# Nanobody design against a Streptomyces ANTAR domain-containing protein

## The starting design

The binder is a nanobody of 118 residues, and its target is an ANTAR domain-containing protein from Streptomyces.

Target sequence: MALSGLSGCPSLEPLSVTDLAQDVRRLCAENERLQRALTADAVRNQAVGVLAVLGRVTAEDACRVLREVAQRTGTGLDDLAAGVVRFAQGGDLPDEELGELRRVLDRFTGDARGQEQATTGT

Starting nanobody: QVQLVESGGGLVQAGGSLRLSCAASRSISGIFSMGWYRQAPGKQRELVADIFFNGSTKYADSVKGRFTIARDNAKNTAYLQMNSLKPEDTAVYYCNAQLSLTRSDELWGQGTQVTVSS

Folding the sequences together gives this model.
Amino acid sequence: MALSGLSGCPSLEPLSVTDLAQDVRRLCAENERLQRALTADAVRNQAVGVLAVLGRVTAEDACRVLREVAQRTGTGLDDLAAGVVRFAQGGDLPDEELGELRRVLDRFTGDARGQEQATTGT
Amino acid sequence: QVQLVESGGGLVQAGGSLRLSCAASRSISGIFSMGWYRQAPGKQRELVADIFFNGSTKYADSVKGRFTIARDNAKNTAYLQMNSLKPEDTAVYYCNAQLSLTRSDELWGQGTQVTVSS
Repeated sequence: MALSGLSGCPSLEPLSVTDLAQDVRRLCAENERLQRALTADAVRNQAVGVLAVLGRVTAEDACRVLREVAQRTGTGLDDLAAGVVRFAQGGDLPDEELGELRRVLDRFTGDARGQEQATTGT
Repeated sequence: QVQLVESGGGLVQAGGSLRLSCAASRSISGIFSMGWYRQAPGKQRELVADIFFNGSTKYADSVKGRFTIARDNAKNTAYLQMNSLKPEDTAVYYCNAQLSLTRSDELWGQGTQVTVSS
């Protein structure tokens, strides 16, 4: 059965062996890209979790901290995230990156203290 | 209010040893790092040793090989073993705890005198 009409759909004619081989290679490469993207997302989320715990901030704020520090240091977001995860596991984090994490976190502490102060009545 | 309780300071001969201890007055979760700073008369306070939540350590160059920092995570206590003490190690030693990565979550001890006589 053949499909026609839309970009990305096979024609009504059977594909040649060469056309099928090219499609398989393209789909494999696309699959590999998607798998790498999922792995990168997982590492970023792990780093966000680490920062939320270590910095006593929400996951949302930790995500903003991670992105801002990557921008300020010129470090790729994925590289910084991997470094944060390794740091939690016993590795070293360069002093510049650690210092920027602290400086950026300080800006979010004011909001957390305001909310924490409002909720400390229990 | 949480306080850091320092112990182990005192007077010692050059070449001698002392062991400092620092514990939180009550349990504190999420301690990021604990360590010591020292301040000699007329000098600025300087880092001596620090130990992070992940077990990694940092030392001032002047104490490397002579001082060892360790941490008992269950007790929220840090220990500074000071060997081969020199008169230039004489200072008030202050325990520091960073409860989180955020700088505002920082605690300091009142300090303990270490005096190394020649």

All structures and outcomes here come from computer prediction, with no experiment behind them. Numbering is sequential along each chain, rather than by antibody convention.

The binder's Phe32 in CDR1 and Phe53 in CDR2 rest on a hydrophobic patch formed by the target's Leu54 and Phe87. Beside them, binder Asn54 hydrogen-bonds to the backbone of target Phe87 and Gly91. In CDR3, binder Leu101 makes a backbone hydrogen bond with target Leu54 and packs against Leu54, Arg102 and Leu105. The next few binder residues face the target's helical Asp106, Thr109 and Arg113.

Each step makes several swaps in the template, the best design so far, and is judged against it.

## Step 1: serine 56 to asparagine, serine 100 to alanine, threonine 102 to serine, arginine 103 to threonine

This binder is predicted to bind more strongly than the starting design. In CDR2, Ser56 only grazes target Asp92, whereas the longer Asn56 hydrogen-bonds to it and to the Gly91 backbone. In CDR3, Ala100 touches target Gly55 as well as Arg56, and Ser102 trades contacts with Gly55 and Thr109 for a hydrogen bond to Asp106. Thr103 also bonds to Asp106 and removes a positive charge near the target's own Arg103. Binder Ser104 loses its bond to target Arg113.

New hydrogen bonds and less repulsion plausibly explain the gain, though no swap can be credited alone. All four enter the template.

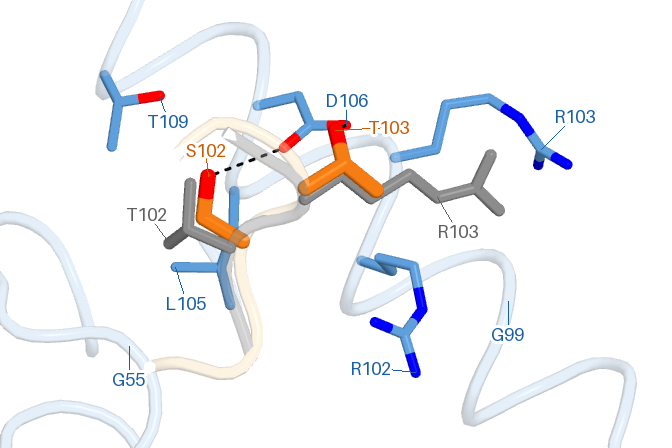
Arginine 103 to threonine and threonine 102 to serine near target Arg102, Arg103 and Asp106, with old side chains gray, new ones orange and target residues blue. Throughout, dashed lines are the polar contacts of just the one model drawn; a bond that most other predictions lack is treated as absent in the text.

## Step 2: asparagine 54 to tyrosine, threonine 103 to serine

Grafting this pair onto the template greatly loosens its predicted grip, and no reliable pose emerges. The template's Asn54 lies against target Gly90 and bonds to the Phe87 backbone, a role a tyrosine ring may be unable to fill. Serine keeps the hydroxyl with which Thr103 can bond to target Asp106, so it is the less likely cause. The template stands.

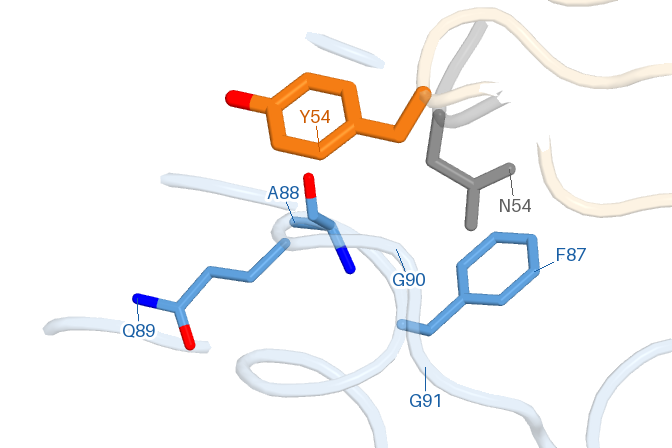
Asparagine 54 to tyrosine beside target Phe87, Gly90 and Gly91.

## Step 3: phenylalanine 52 to proline, phenylalanine 53 to tyrosine, leucine 99 to isoleucine, leucine 101 to phenylalanine

Taken together, these swaps appear to strongly disfavor predicted binding and are dropped. No dependable pose is found, so we reason from the old contacts. Binder Phe53 covers target Leu54, Phe87 and Ala88, Phe52 brushes Phe87 and Leu98, and Leu99 bonds through its backbone to Arg56. Proline may distort CDR2, while a ring at binder position 101 may crowd the space between target Leu54 and Leu105.

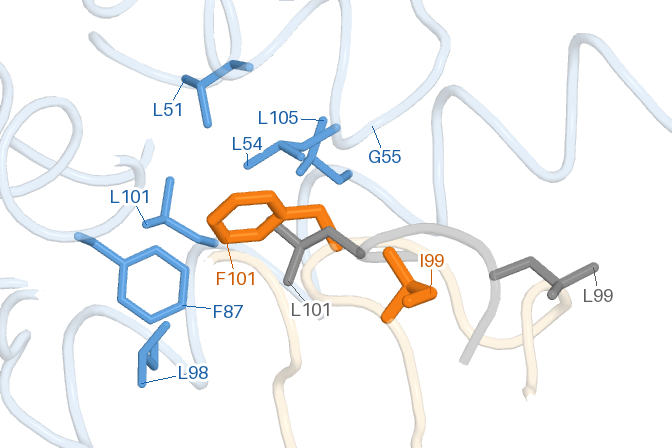
Leucine 101 to phenylalanine and leucine 99 to isoleucine near target Leu54, Gly55 and Leu105.

## Step 4: asparagine 54 to threonine, asparagine 56 to serine, leucine 101 to phenylalanine, serine 104 to arginine

For this variant, predicted affinity falls steeply, and its placement is uncertain. It removes both CDR2 amides that bond to the target's Phe87 to Asp92 stretch, and shorter hydroxyl side chains may not reach as far. It also repeats Phe101, while Ser104 has only faint contacts to lose. Nothing is kept.

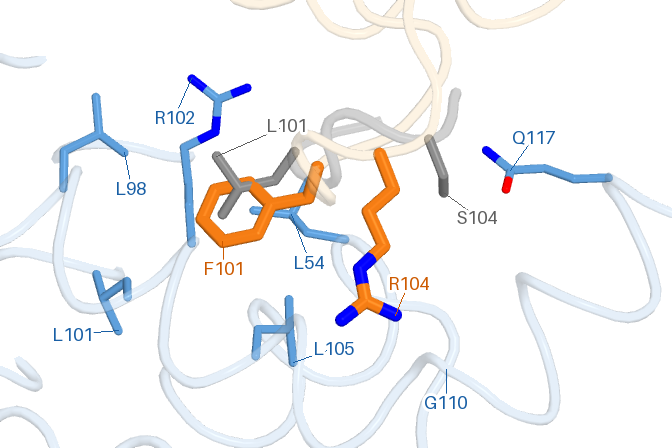
Leucine 101 to phenylalanine and serine 104 to arginine, with target Leu54, Leu105 and Gly110.

## Step 5: serine 29 to arginine, leucine 101 to proline

The modelled effect on binding is a large reduction, with no credible pose. Proline lacks a backbone NH and leucine's reach, so it could disrupt both the bonding and the packing of binder Leu101 with target Leu54. In CDR1, Ser29 skims target Arg56, where a second arginine might be repelled. Both swaps are discarded.

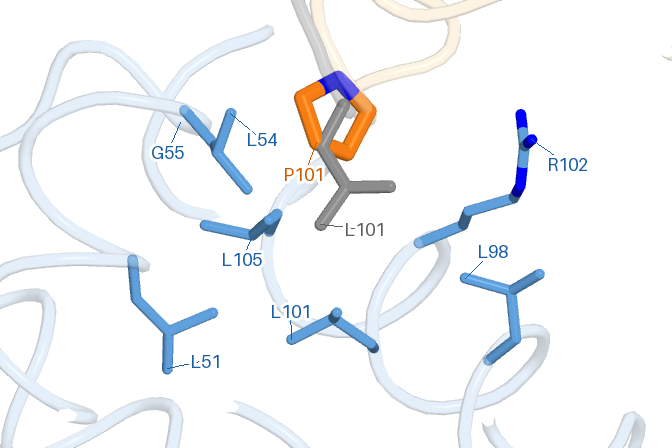
Leucine 101 to proline among target Leu54, Arg102 and Leu105.

## Step 6: phenylalanine 32 to tryptophan, phenylalanine 53 to glutamine, asparagine 56 to glutamate, leucine 101 to phenylalanine

As for this set, the binder is predicted to end up binding far worse, without a trustworthy pose. Three residues that cover target Leu54 change at once, two growing and one turning polar. Glu56 also puts a negative charge where asparagine bonds to target Asp92. Any of these could hurt, and the template is unchanged.

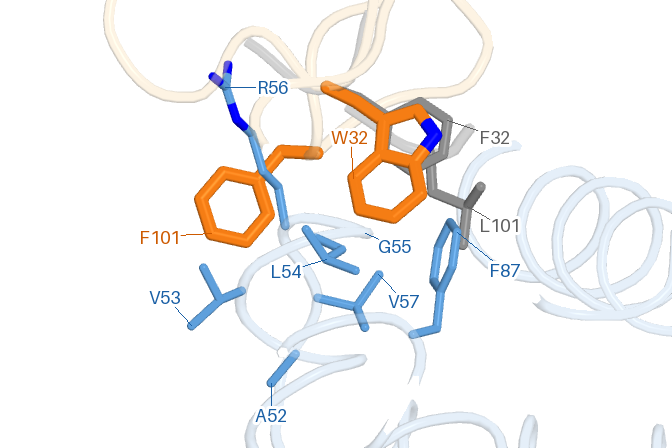
Leucine 101 to phenylalanine and phenylalanine 32 to tryptophan, laid onto the earlier pose near target Leu54, Arg56 and Phe87.

## Step 7: phenylalanine 32 to tyrosine, phenylalanine 53 to methionine

This binder is expected to bind much more weakly than the template, and cannot be placed with confidence. Both original rings pack on target Leu54 and Phe87. Tyrosine brings a hydroxyl to that nonpolar surface, and methionine replaces a flat ring with a flexible chain. Even these mild changes seem too much together, so the phenylalanines stay.

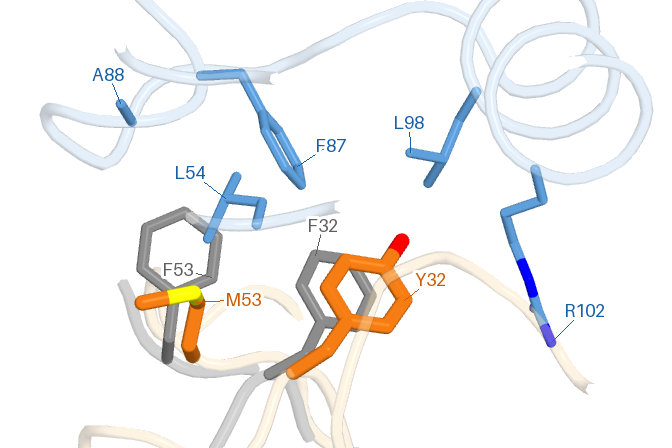
Phenylalanine 32 to tyrosine and phenylalanine 53 to methionine by target Leu54, Phe87 and Ala88.

## Step 8: leucine 101 to phenylalanine, serine 102 to valine

Grafting these swaps onto the template sharply weakens its modelled grip, again leaving no convincing pose, and neither is kept. Valine cannot make the side-chain hydrogen bond that serine offers target Asp106. Every variant carrying Phe101 has now lost its pose, which suggests a site sized for leucine, although that swap is never tested alone.

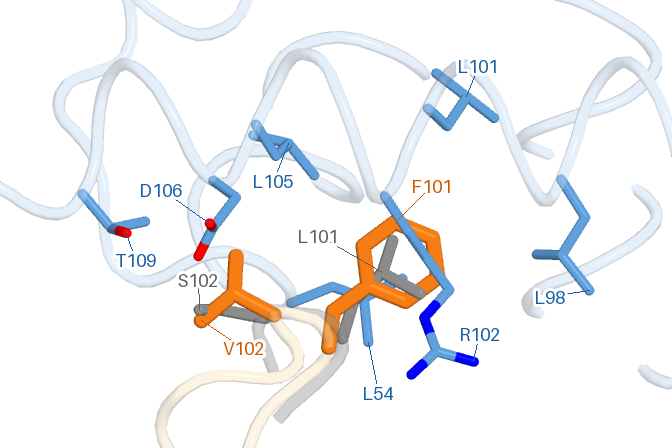
Leucine 101 to phenylalanine and serine 102 to valine near target Leu54, Leu105 and Asp106.

## Step 9: phenylalanine 32 to valine, alanine 100 to threonine

Taken as a pair, these swaps appear to disfavor binding in the prediction. Val32 still touches target Leu54 but no longer reaches Phe87. Thr100 packs on target Gly55 and Arg56 as alanine does, while binder Leu99 loses its backbone bond to Arg56. The lost aromatic contact is a plausible cause, and the template stands.

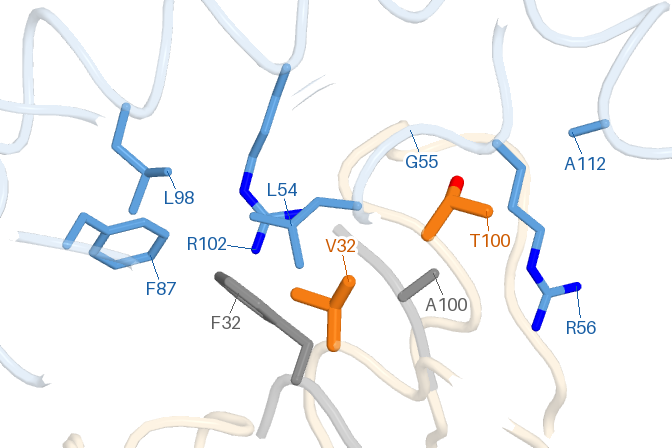
Alanine 100 to threonine and phenylalanine 32 to valine, with target Leu54, Gly55, Arg56 and Phe87.

## Step 10: lysine 58 to histidine, serine 104 to lysine

For this variant, predicted affinity rises. Ser104 hardly meets the target, whereas Lys104 packs against Asp106 and Gly110. Its length, and perhaps a positive charge near an aspartate, may help. In CDR2, His58 gives up the lysine's salt bridge to target Asp95 and makes no stable contact, so that bridge seems dispensable. Both swaps join the template.

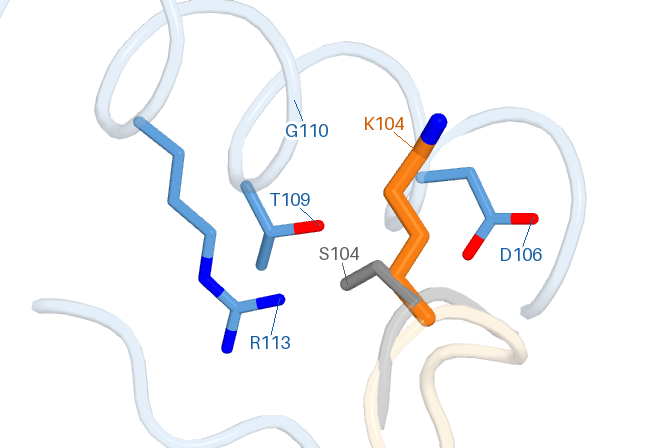
Serine 104 to lysine near target Asp106, Thr109 and Gly110.

## Step 11: phenylalanine 52 to serine, leucine 99 to valine

The effect on computed binding is a large reduction. In the current template, Phe52 packs on target Phe87 and Leu98, and serine loses both contacts, probably leaving nonpolar surface uncovered. Val99 merely brushes target Arg56, without leucine's backbone hydrogen bond. Neither swap carries forward.

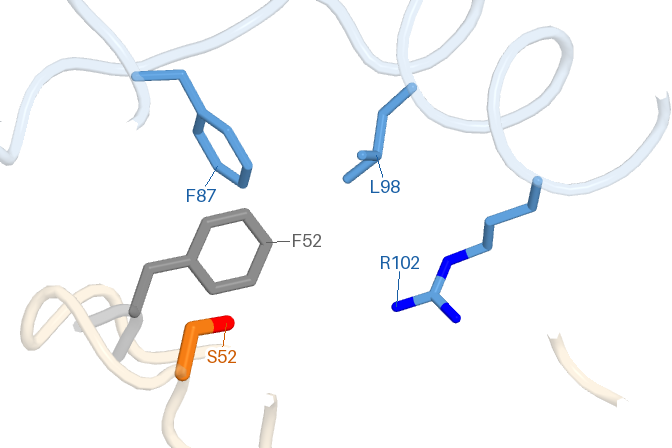
Phenylalanine 52 to serine opposite target Phe87, Leu98 and Arg102.

## Step 12: serine 29 to aspartate, alanine 100 to threonine

As for this pair, the binder ends up binding better in the prediction, and becomes the template. Thr100 keeps its packing on target Gly55 and Arg56, and Thr103 gains packing on Asp106. Asp29 only grazes target Arg56, though their opposite charges may attract. Three backbone hydrogen bonds disappear, from binder positions 29 and 99 to target Arg56 and from Leu101 to Arg102, so the contacts do not readily explain the gain.

Because Thr100 is tolerated here, Val32 looks the likelier liability in step 9.

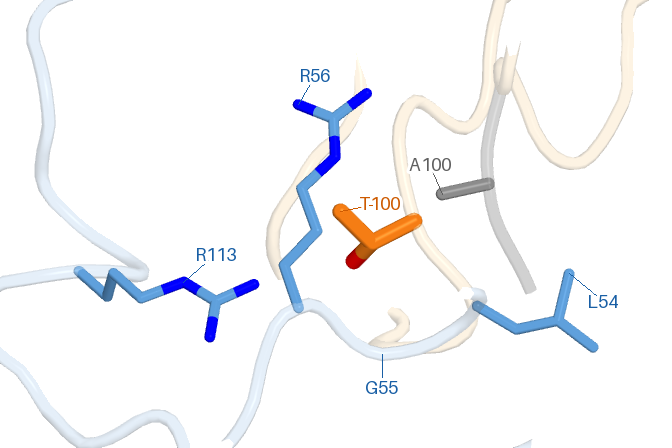
Alanine 100 to threonine beside target Gly55 and Arg56.

## Step 13: glycine 30 to isoleucine, asparagine 54 to tryptophan

This binder is predicted to bind far more weakly than the template, has no reliable pose, and is set aside. Gly30 sits lightly against target Arg56, and isoleucine could crowd or stiffen CDR1. Tryptophan removes the amide that bonds to the backbone of target Phe87 and Gly91. With tyrosine and threonine also accompanying lost poses, position 54 seems to need asparagine's particular geometry.

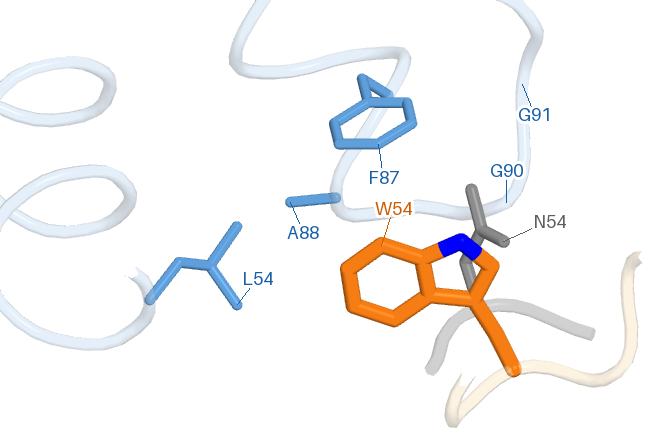
Asparagine 54 to tryptophan near target Phe87, Gly90 and Gly91.

## Step 14: asparagine 56 to serine, threonine 103 to arginine, lysine 104 to serine, glutamate 106 to serine

Grafting these swaps onto the template loosens its predicted grip and shifts the pose. The first three restore starting residues. Ser56 loses the bonds to target Gly91 and Asp92, Arg103 keeps only its backbone bond to Asp106, and Ser104 barely reaches Asp106. Binder position 106 has no steady contact either way. Leu101 regains its bond to target Arg102, apparently too little to compensate, and the template stays.

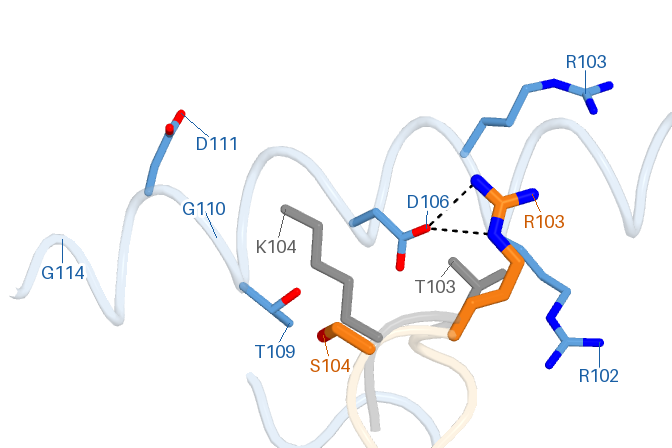
Threonine 103 to arginine and lysine 104 to serine near target Arg102, Arg103 and Asp106.

## Step 15: phenylalanine 53 to tryptophan, serine 102 to glycine

Together, these swaps appear to strongly disfavor modelled binding and are dropped. Trp53 touches the same target residues as phenylalanine, though its fit may differ. Gly102 loses serine's hydrogen bonds to target Asp106 and Thr109 and may make CDR3 floppier. Binder Leu99 and Leu101 recover their backbone bonds to target Arg56 and Arg102, so those bonds are a poor guide to the outcome.

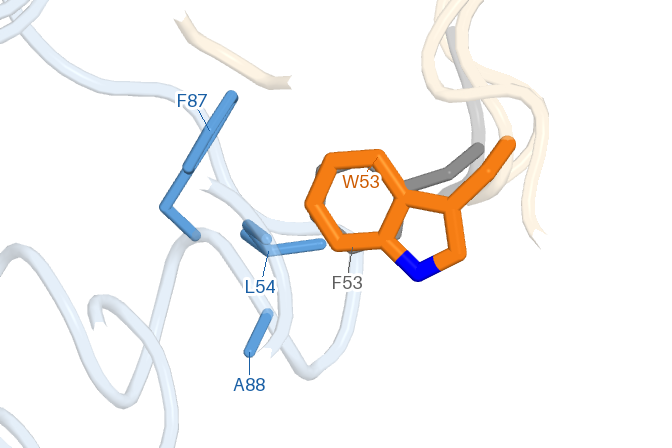
Phenylalanine 53 to tryptophan against target Leu54, Phe87 and Ala88.

## Step 16: aspartate 29 to glutamine, lysine 104 to glycine

For this variant, predicted affinity falls sharply, and the template is retained. Gln29 loses the negative charge and the light contact with target Arg56, while Gly104 gives up lysine's packing on Asp106. Binder Gly30, Leu99 and Leu101 all gain backbone bonds, so the contacts alone hardly explain so large a drop. Lost charge complementarity or a looser CDR3 may contribute.

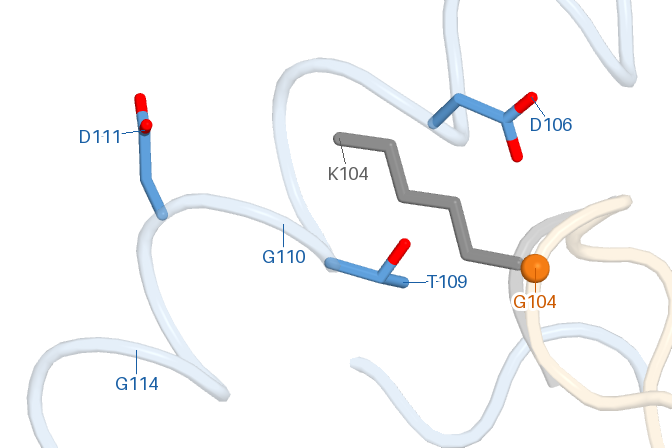
Lysine 104 to glycine beside target Asp106, Thr109 and Gly110.

## The final design

The best design is the template from step 12, carrying Asp29, Asn56, His58, Thr100, Ser102, Thr103 and Lys104. It is predicted to bind far better than the start, with moderate confidence in the modelled interface.

Final nanobody: QVQLVESGGGLVQAGGSLRLSCAASRSIDGIFSMGWYRQAPGKQRELVADIFFNGNTHYADSVKGRFTIARDNAKNTAYLQMNSLKPEDTAVYYCNAQLTLSTKDELWGQGTQVTVSS

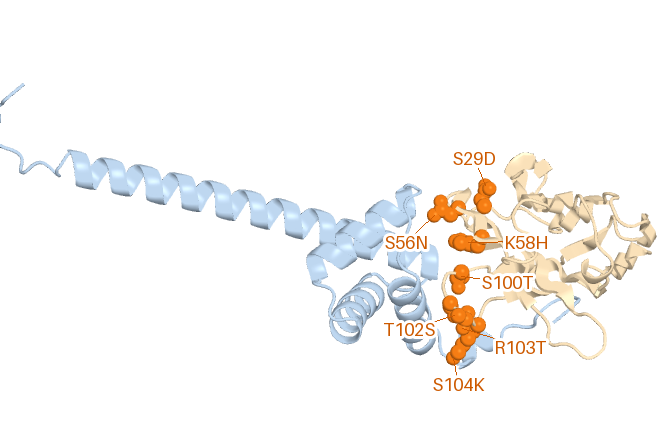
The final complex, with the target pale blue, the binder pale orange and side chains that differ from the start as orange spheres.

## What this target wants

The predictions favor a hydrophobic center of binder Phe32, Phe52, Phe53 and Leu101, covering the target's Leu54, Phe87, Leu98 and Leu105. On one side, they favor asparagines at binder positions 54 and 56, bonding to the target's Phe87 and Gly91 backbone and to Asp92. On the other, they favor small hydroxyl side chains at 102 and 103 and a lysine at 104, gathered around target Asp106. Aspartate at binder position 29, near target Arg56, is favored more tentatively.

They disfavor resizing the central hydrophobic residues or making them polar, replacing Asn54, and introducing glycine at binder positions 102 or 104. Since swaps always come in groups, these preferences are inferred from recurring patterns rather than established one residue at a time.